# A nanobody against a CopG ribbon-helix-helix protein

The target is a ribbon-helix-helix protein CopG domain-containing protein from unclassified Caudoviricetes.

Target sequence, possibly a single domain: MTGIRVYTLLTPGQKAELTALAAKLDRSVSYLIGRAIKDHIGGRARYSSAEATKKVFTRTDKETADRVKAVAAANSVHEWEVVNAAVETYLEAQN

Starting nanobody, numbered sequentially along the chain: DVQLVESGGGLVQPGGSLRLSCAASESIFGIKKMAWYRQGPGEQRELVAVILDNGITGYADSVKGRFTISRDNAKNMVYLLMSNLRPEDTAVYYCNRARGGPWGQGTQVTVSS

In silico complex, binder last:
């Protein structure tokens, strides 16, 4: 058994933008979420959750999943919020 | 910086249509993502439509099938064609690079009978 499933919730706008970018890059949304976690996970001062309603998944390795857990614990937020923040940062970097 | 000026808003009845325009002061040819956002009363500004430099579009579910974003790089214009408008579409609409730049004044859309 390989890969650990990690999920997030996205706002409709985040999902719209990520889906368009995935199509441009000929990749899946799942792949881009995985890249966002690996490249952009970190302690943000603020985590947004109010409009995030679209559940999406990715698979990643144990080290990355453990980093998500650690960041969530350090900031007293849910793991999905850590992933959401990583996606937000990734989308900002693609501007 | 590219200056963006929104126009085309107004008061419309439910079920009506409007076309919003966004005029850019410089070429938008190389801008990877252009987007329309909206901000309703007491709400945060949120993206509703995005168009990439290769013409691929994305939409928030609440507007999918009703709104169409387009860009005309030759005229430095971005458009939002809104059809079958609903009261919940009432907001100030802003054009910008996705996740970029200073915001313009926006253009008010009010959907009311």
């Amino acid at each position: 058994m390989t890969g650990i499933r990690v999920y997030t919730l996205l706002t409709p706008g985040q999902k719209a933008e990520l889906t368009a970018l995935a199509a441009k890059l000929d990749r899946s949304v799942s792949y881009l979420i995985g890249r966002a976690i690996k490249d952009h996970i970190g302690g943000r001062a603020r985590y947004s959750s109010a409009e995030a309603t679209k559940k999406v998944f990715t698979r990643t390795d144990k080290e990355t999943a453990d980093r998500v857990k650690a960041v969530a614990a350090a900031n007293s937020v849910h793991e999905w919020e850590v992933v959401n923040a990583a996606v937000e940062t990734y989308l900002e970097a693609q501007n | 910086d590219v200056q963006l000026v929104e126009s085309g808003g107004g008061l419309v009845q439910p079920g009506g249509s409007l076309r919003l325009s966004c005029a850019a002061s410089e070429s938008i040819f190389g801008i990877k993502k252009m987007a329309w956002y909206r901000q309703g009363p007491g709400e945060q500004r949120e993206l509703v439509a995005v168009i990439l430099d290769n013409g691929i579009t994305g939409y928030a579910d609440s507007v999918k099938g009703r709104f169409t974003i387009s860009r005309d790089n030759a005229k430095n214009m971005v458009y939002l064609l809104m059809s079958n408008l609903r009261p919940e579409d009432t907001a100030v609409y802003y054009c910008n690079r996705a996740r970029g730049g200073p915001w313009g004044q926006g253009t008010q859309v009010t959907v009311s009978s």

All structures and binding effects here are computational predictions, and none was measured.

## 1. What does Arg99 to Lys do in the binder's CDR3?

Predicted binding is greatly reduced. Arg99 forms salt bridges with target Glu17 and Glu88 and packs against Leu91 and Glu92, but the lysine variant has no reliable pose. Charge alone seems insufficient: arginine's longer reach and broad guanidinium group may be needed to span both acids.

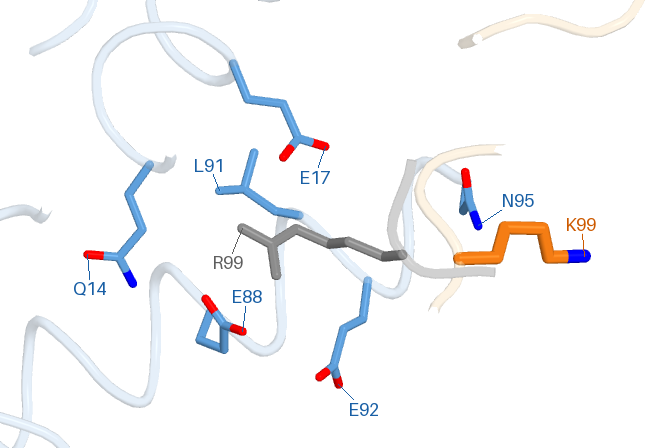
Arg99 to Lys on the parent's pose near target Glu17 and Glu88, with the old side chain gray, the new one orange and target residues blue. The close-ups each come from a single predicted structure, whose polar contacts are dashed; the text follows the consensus of the predictions, so the two can differ.

## 2. How do Asn54 to Glu, Ala98 to Tyr and Arg99 to Asn fare together?

The variant ranks far worse and cannot be placed with confidence. In the parent sequence, binder Asn54 rests against target Lys24, and the backbone of binder Ala98 hydrogen-bonds to target Asn95. Losing Arg99's salt bridges is a plausible cause, though the mutations are not separated here.

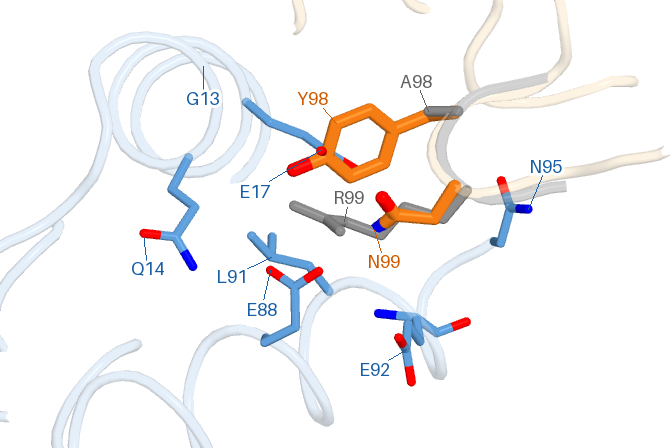
Arg99 to Asn and Ala98 to Tyr on the parent's pose, near target Glu17, Glu88 and Asn95.

## 3. What follows from Lys33 to Ser in CDR1?

Predicted binding is much weaker, and no dependable complex emerges. Binder Lys33 pairs with target Glu17, hydrogen-bonds to the Leu91 backbone and packs against Gln94 and Asn95. Short, neutral serine probably cannot stand in for these interactions.

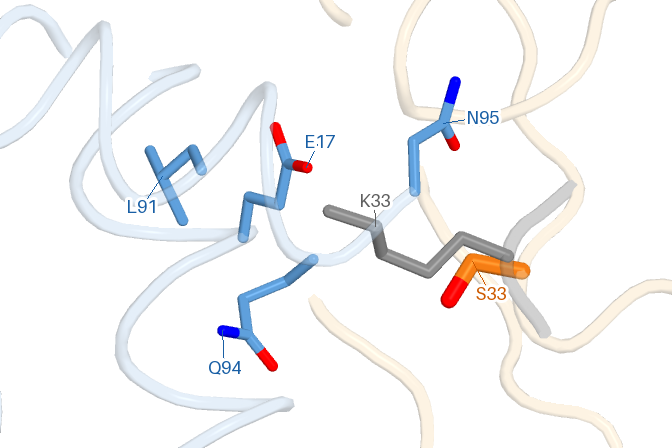
Lys33 to Ser on the parent's pose, near target Glu17, Leu91, Gln94 and Asn95.

## 4. What about Gly58 to Tyr, Arg97 to Tyr and Ala98 to Leu?

This combination is far inferior by the score, and its pose is uncertain. Binder Gly58 only grazes target Ala16 and Ala20, while binder Arg97 brushes target Asn95, to which the Ala98 backbone bonds. The new side chains may crowd these spots, but none can be singled out.

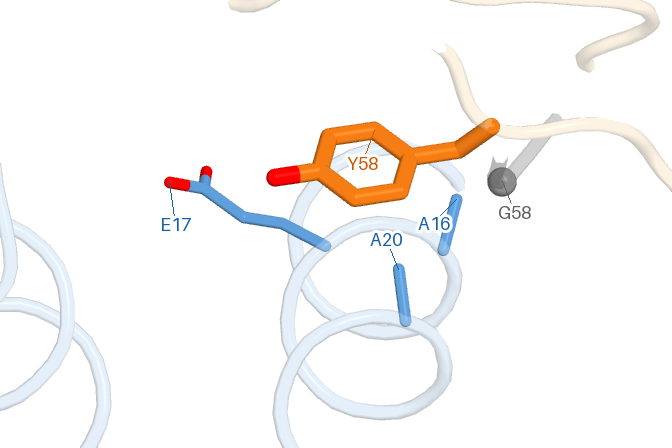
Gly58 to Tyr beside target Ala16, Glu17 and Ala20.

## 5. How does Leu52 to Ile affect CDR2?

The design ranks much worse. Binder Leu52 lies against target Ala20 and Lys24, whereas the isoleucine version finds no convincing placement. Both residues are hydrophobic and equal in size, so isoleucine's branch next to the backbone may be the poor fit.

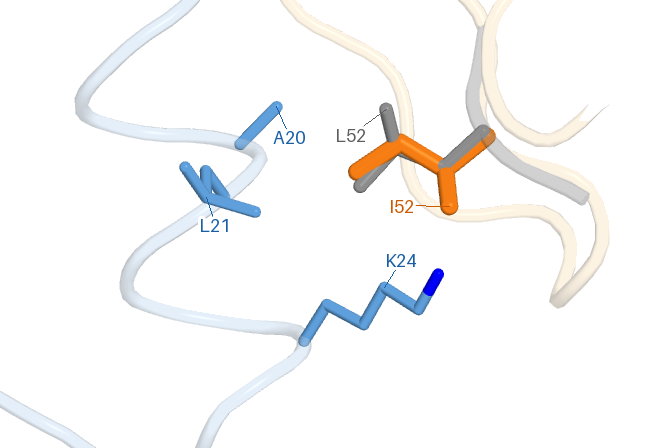
Leu52 to Ile on the parent's pose, near target Ala20, Leu21 and Lys24.

## 6. And Leu52 to Phe?

Predicted binding is improved, and this becomes the parent sequence. Binder Phe52 keeps target Ala20 and Lys24 and also reaches Leu21, while binder Leu47 gains packing against target Glu17. The flat ring likely covers more of the helix's nonpolar surface.

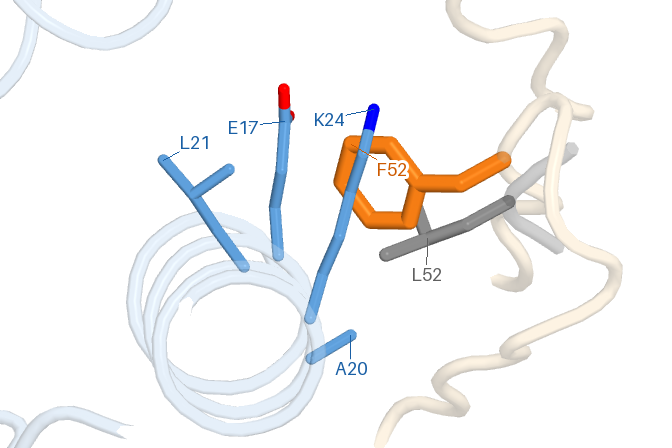
Leu52 to Phe beside target Ala20, Leu21 and Lys24.

## 7. What comes of Asp53 to Ala, Ile56 to Ala and Tyr59 to Asp?

Predicted binding is sharply reduced, with no trustworthy pose. The mutations remove binder Asp53's salt bridge to target Lys24 and trim Ile56, which covers target Ala20, Ala23 and Lys24. Binder Tyr59 merely skims target Ala16, so the first two changes are the likelier causes.

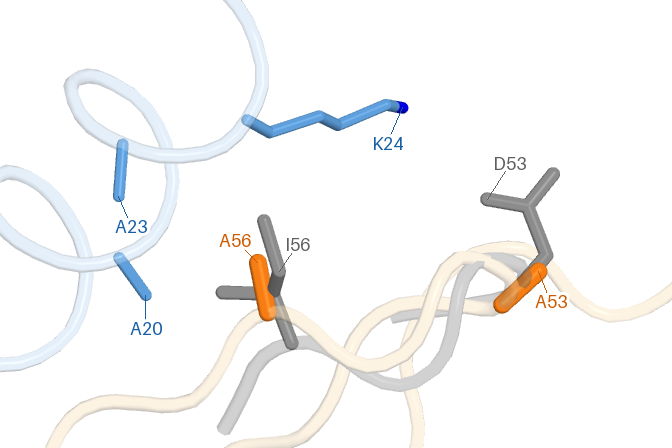
Ile56 to Ala and Asp53 to Ala near target Ala20, Ala23 and Lys24.

## 8. How do Gly30 to Ile, Asn54 to His and Ile56 to Met perform?

Together they rank far worse, leaving the binder's position unresolved. Binder Gly30 has no lasting target contact, while Asn54 and Ile56 both lie against target Lys24. Flexible methionine could fit the helix less snugly, or replacing glycine could strain CDR1; the trial cannot distinguish these.

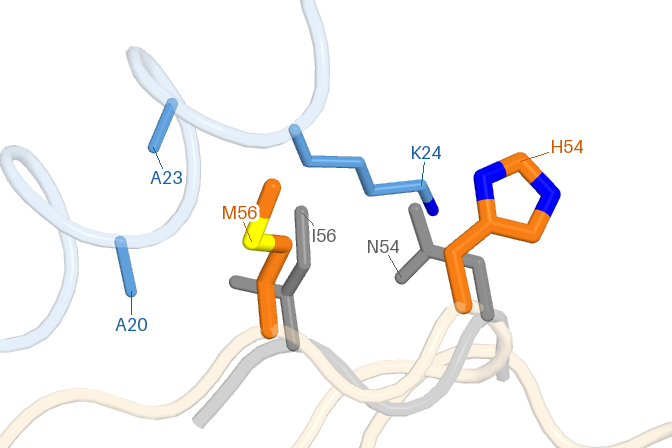
Ile56 to Met and Asn54 to His near target Ala20, Ala23 and Lys24.

## 9. What happens with Lys32 to Tyr in CDR1?

The variant is superior by the score and is carried forward. Binder Lys32 packs against target Asn95, which tyrosine touches only lightly. Elsewhere, binder Lys33 gains packing on target Gln94 and binder Val50 on Glu17, while Lys33 and Arg99 keep their salt bridges to Glu17 but lose their packing on it. These shifts do not clearly explain the gain.

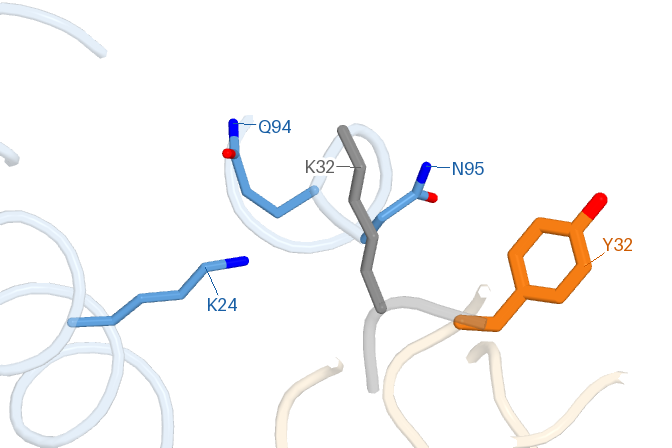
Lys32 to Tyr near target Lys24, Gln94 and Asn95.

## 10. What does Arg99 to Asn do alone?

Predicted binding is far weaker. Binder Asn99 still packs against target Glu92, but the salt bridges to Glu17 and Glu88 and the contact with Leu91 disappear. As with lysine, this suggests that the site calls for arginine's combination of length, shape and charge.

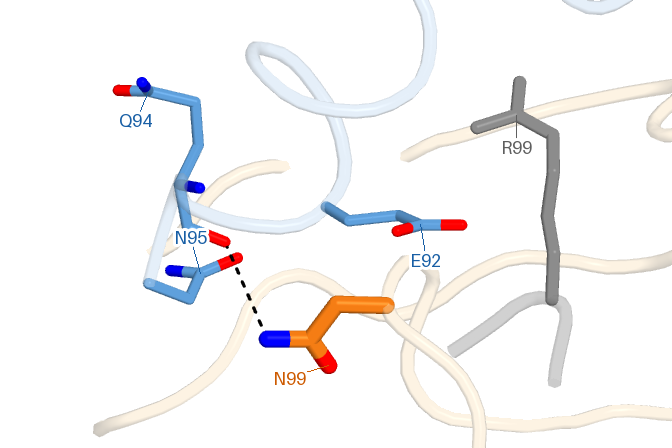
Arg99 to Asn, with the parent laid onto the new pose, near target Glu92, Gln94 and Asn95.

## 11. What is the effect of Lys33 to Arg, Gly100 to His and Gly101 to Pro?

The design ranks better, and all three mutations enter the parent sequence. Binder Arg33 retains lysine's contacts, adds packing on target Glu17 and hydrogen-bonds to the backbones of Gln94 and Asn95. Neither glycine had a steady contact; binder His100 now grazes target Glu92 and Gln94, while Pro101 stays clear. Binder Asn54 loosens from target Lys24. Arginine's extra hydrogen-bond donors may explain the gain, but their contribution is not isolated.

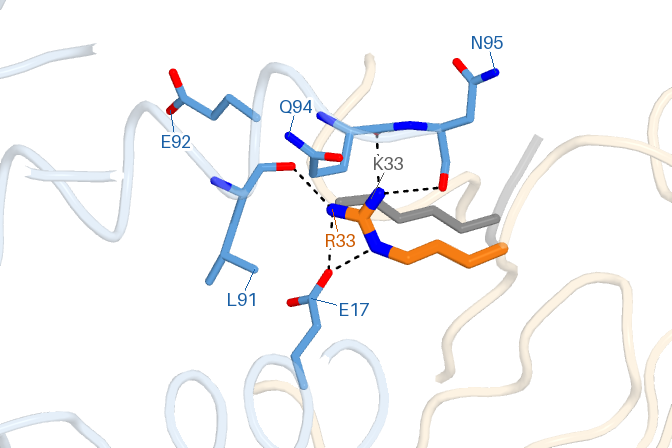
Lys33 to Arg among target Glu17, Leu91, Gln94 and Asn95.

## 12. Where do Phe52 to Leu, Tyr59 to Phe and Arg99 to His lead?

Predicted binding is heavily reduced, and no credible pose remains. The binder gives up both the ring that reaches target Leu21 and the arginine that bridges Glu17 and Glu88. Histidine, shorter and mostly neutral, is probably a poor substitute. Binder Tyr59 has only a faint contact with target Ala16 to lose.

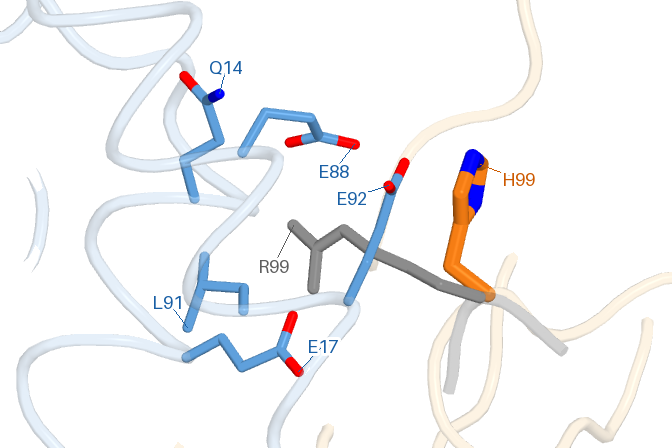
Arg99 to His on the parent's pose, near target Glu17, Glu88 and Leu91.

## 13. How does Gly58 to Phe fare in CDR2?

It ranks far worse, without a well-defined complex. Binder Gly58 just meets target Ala16 and Ala20 despite having no side chain. A ring there may hold the binder away from the helix or distort the nanobody's own backbone.

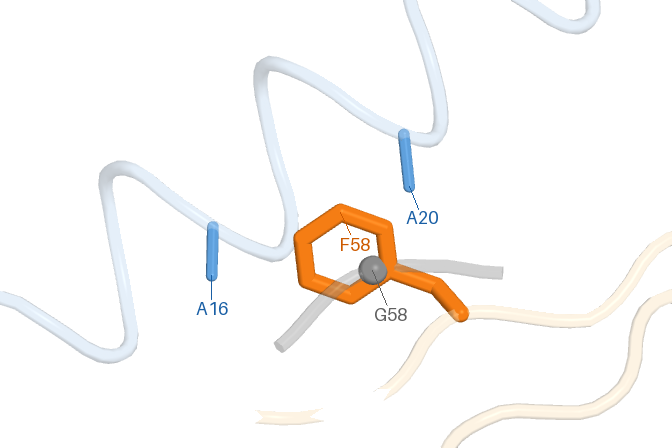
Gly58 to Phe beside target Ala16 and Ala20.

## 14. What results from Phe52 to Ile?

Much weaker binding is predicted. Binder Phe52's packing on target Ala20, Leu21 and Lys24 gives way to an uncertain pose. Isoleucine has now fared badly against both leucine and phenylalanine, supporting the idea that branching near the backbone is unsuitable here.

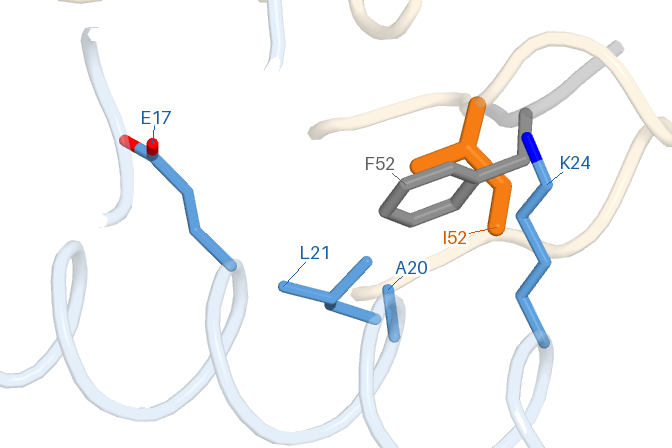
Phe52 to Ile near target Ala20, Leu21 and Lys24.

## 15. What does Asn54 to Asp change in CDR2?

The variant is greatly inferior by the score. Binder Asp54 turns a glancing contact with target Lys24 into a salt bridge, while binder Ile56 loses its packing on target Ala23. The contacts hardly explain so large a drop. Perhaps a second acid beside binder Asp53, which pairs with the same lysine in the parent sequence, unsettles the loop.

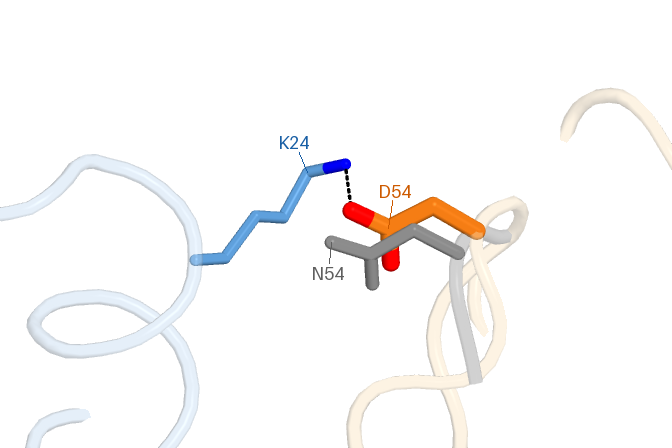
Asn54 to Asp beside target Lys24.

## 16. What about Arg33 to Glu?

Predicted binding is drastically reduced, and the binder has no secure placement. Glutamate would face target Glu17 with a like charge, and it cannot donate binder Arg33's hydrogen bonds to the backbones of target Leu91, Gln94 and Asn95. Both changes probably matter.

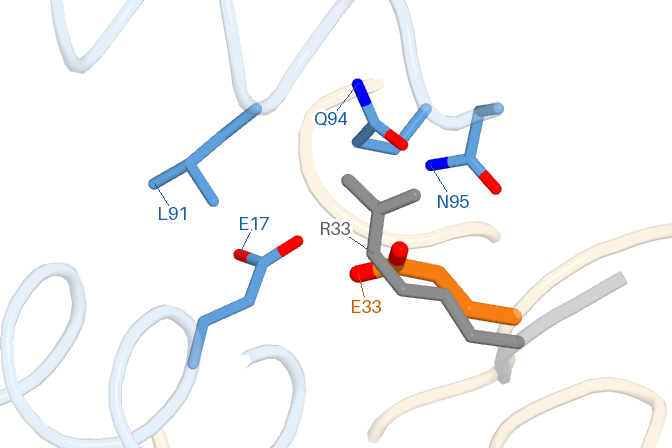
Arg33 to Glu near target Glu17, Leu91, Gln94 and Asn95.

## 17. How do Ile31 to Tyr, Arg33 to His and Phe52 to Leu combine?

The design ranks worse. Binder His33 holds only target Asn95, forfeiting the Glu17 salt bridge, and binder Leu52 no longer reaches target Leu21. Binder Tyr31 loses isoleucine's light touch on Asn95. New contacts from binder Arg97 to target Asn95 and from binder Asn54 to target Lys24 apparently do not compensate.

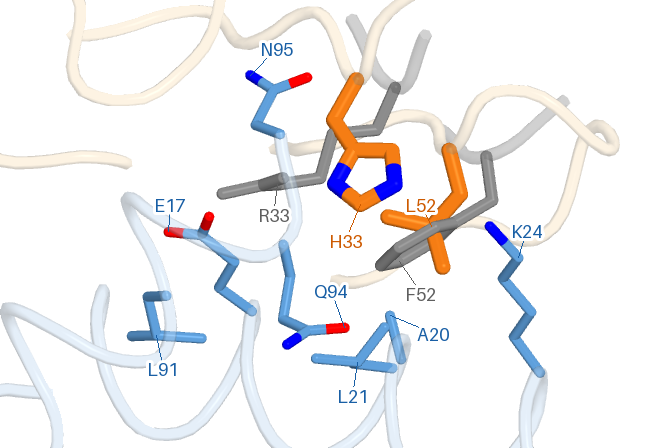
Arg33 to His and Phe52 to Leu near target Glu17, Leu21, Lys24 and Asn95.

## 18. What happens with Gly58 to Arg?

This mutation ranks far worse and yields no reliable pose. Binder Gly58 sits by target Ala16 and Ala20, and neighboring Glu17 might seem a partner for arginine. Yet charged and aromatic replacements both do poorly, suggesting that there is little room for bulk.

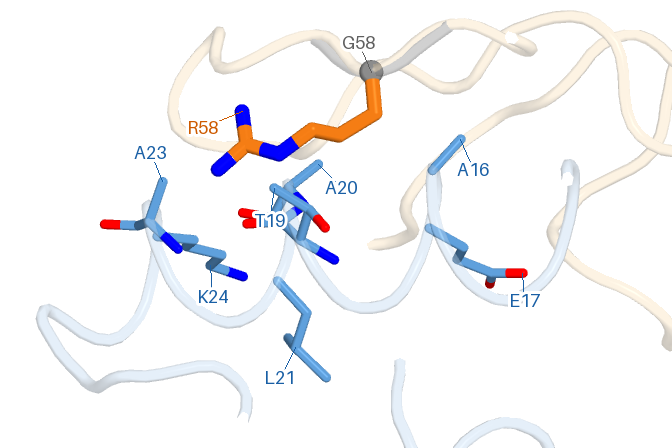
Gly58 to Arg on the parent's pose, near target Ala16, Glu17 and Ala20.

## What does this target want from a binder?

The best design comes from trial 11 and carries Lys32 to Tyr, Lys33 to Arg, Leu52 to Phe, Gly100 to His and Gly101 to Pro. It ranks far better than the start, with moderate confidence in its predicted interface.

Final sequence: DVQLVESGGGLVQPGGSLRLSCAASESIFGIYRMAWYRQGPGEQRELVAVIFDNGITGYADSVKGRFTISRDNAKNMVYLLMSNLRPEDTAVYYCNRARHPPWGQGTQVTVSS

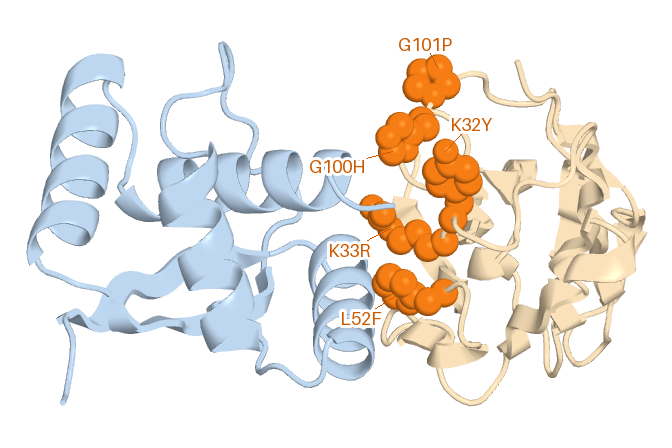
The final complex, with the target pale blue, the binder pale orange and side chains that differ from the start as orange spheres.

The predictions favor long, positive side chains facing target Glu17 and Glu88. Binder Arg99 bridges both acids, while Arg33 pairs with Glu17 and bonds to the backbone at the target's C-terminal end. Binder Tyr32 lies alongside, against target Asn95.

Along the target helix bearing Ala20, Leu21, Ala23 and Lys24, they favor hydrophobic cover from binder Phe52 and Ile56, with Asp53 meeting Lys24. From the framework, binder Leu47 packs on target Gly13 and Glu17 and binder Asp61 pairs with target Lys54, though neither was varied.

In the binder, the predictions argue against shortening or reversing the charge at position 33, replacing Arg99 even with lysine, isoleucine at 52, aspartate at 54 and bulky residues in place of Gly58.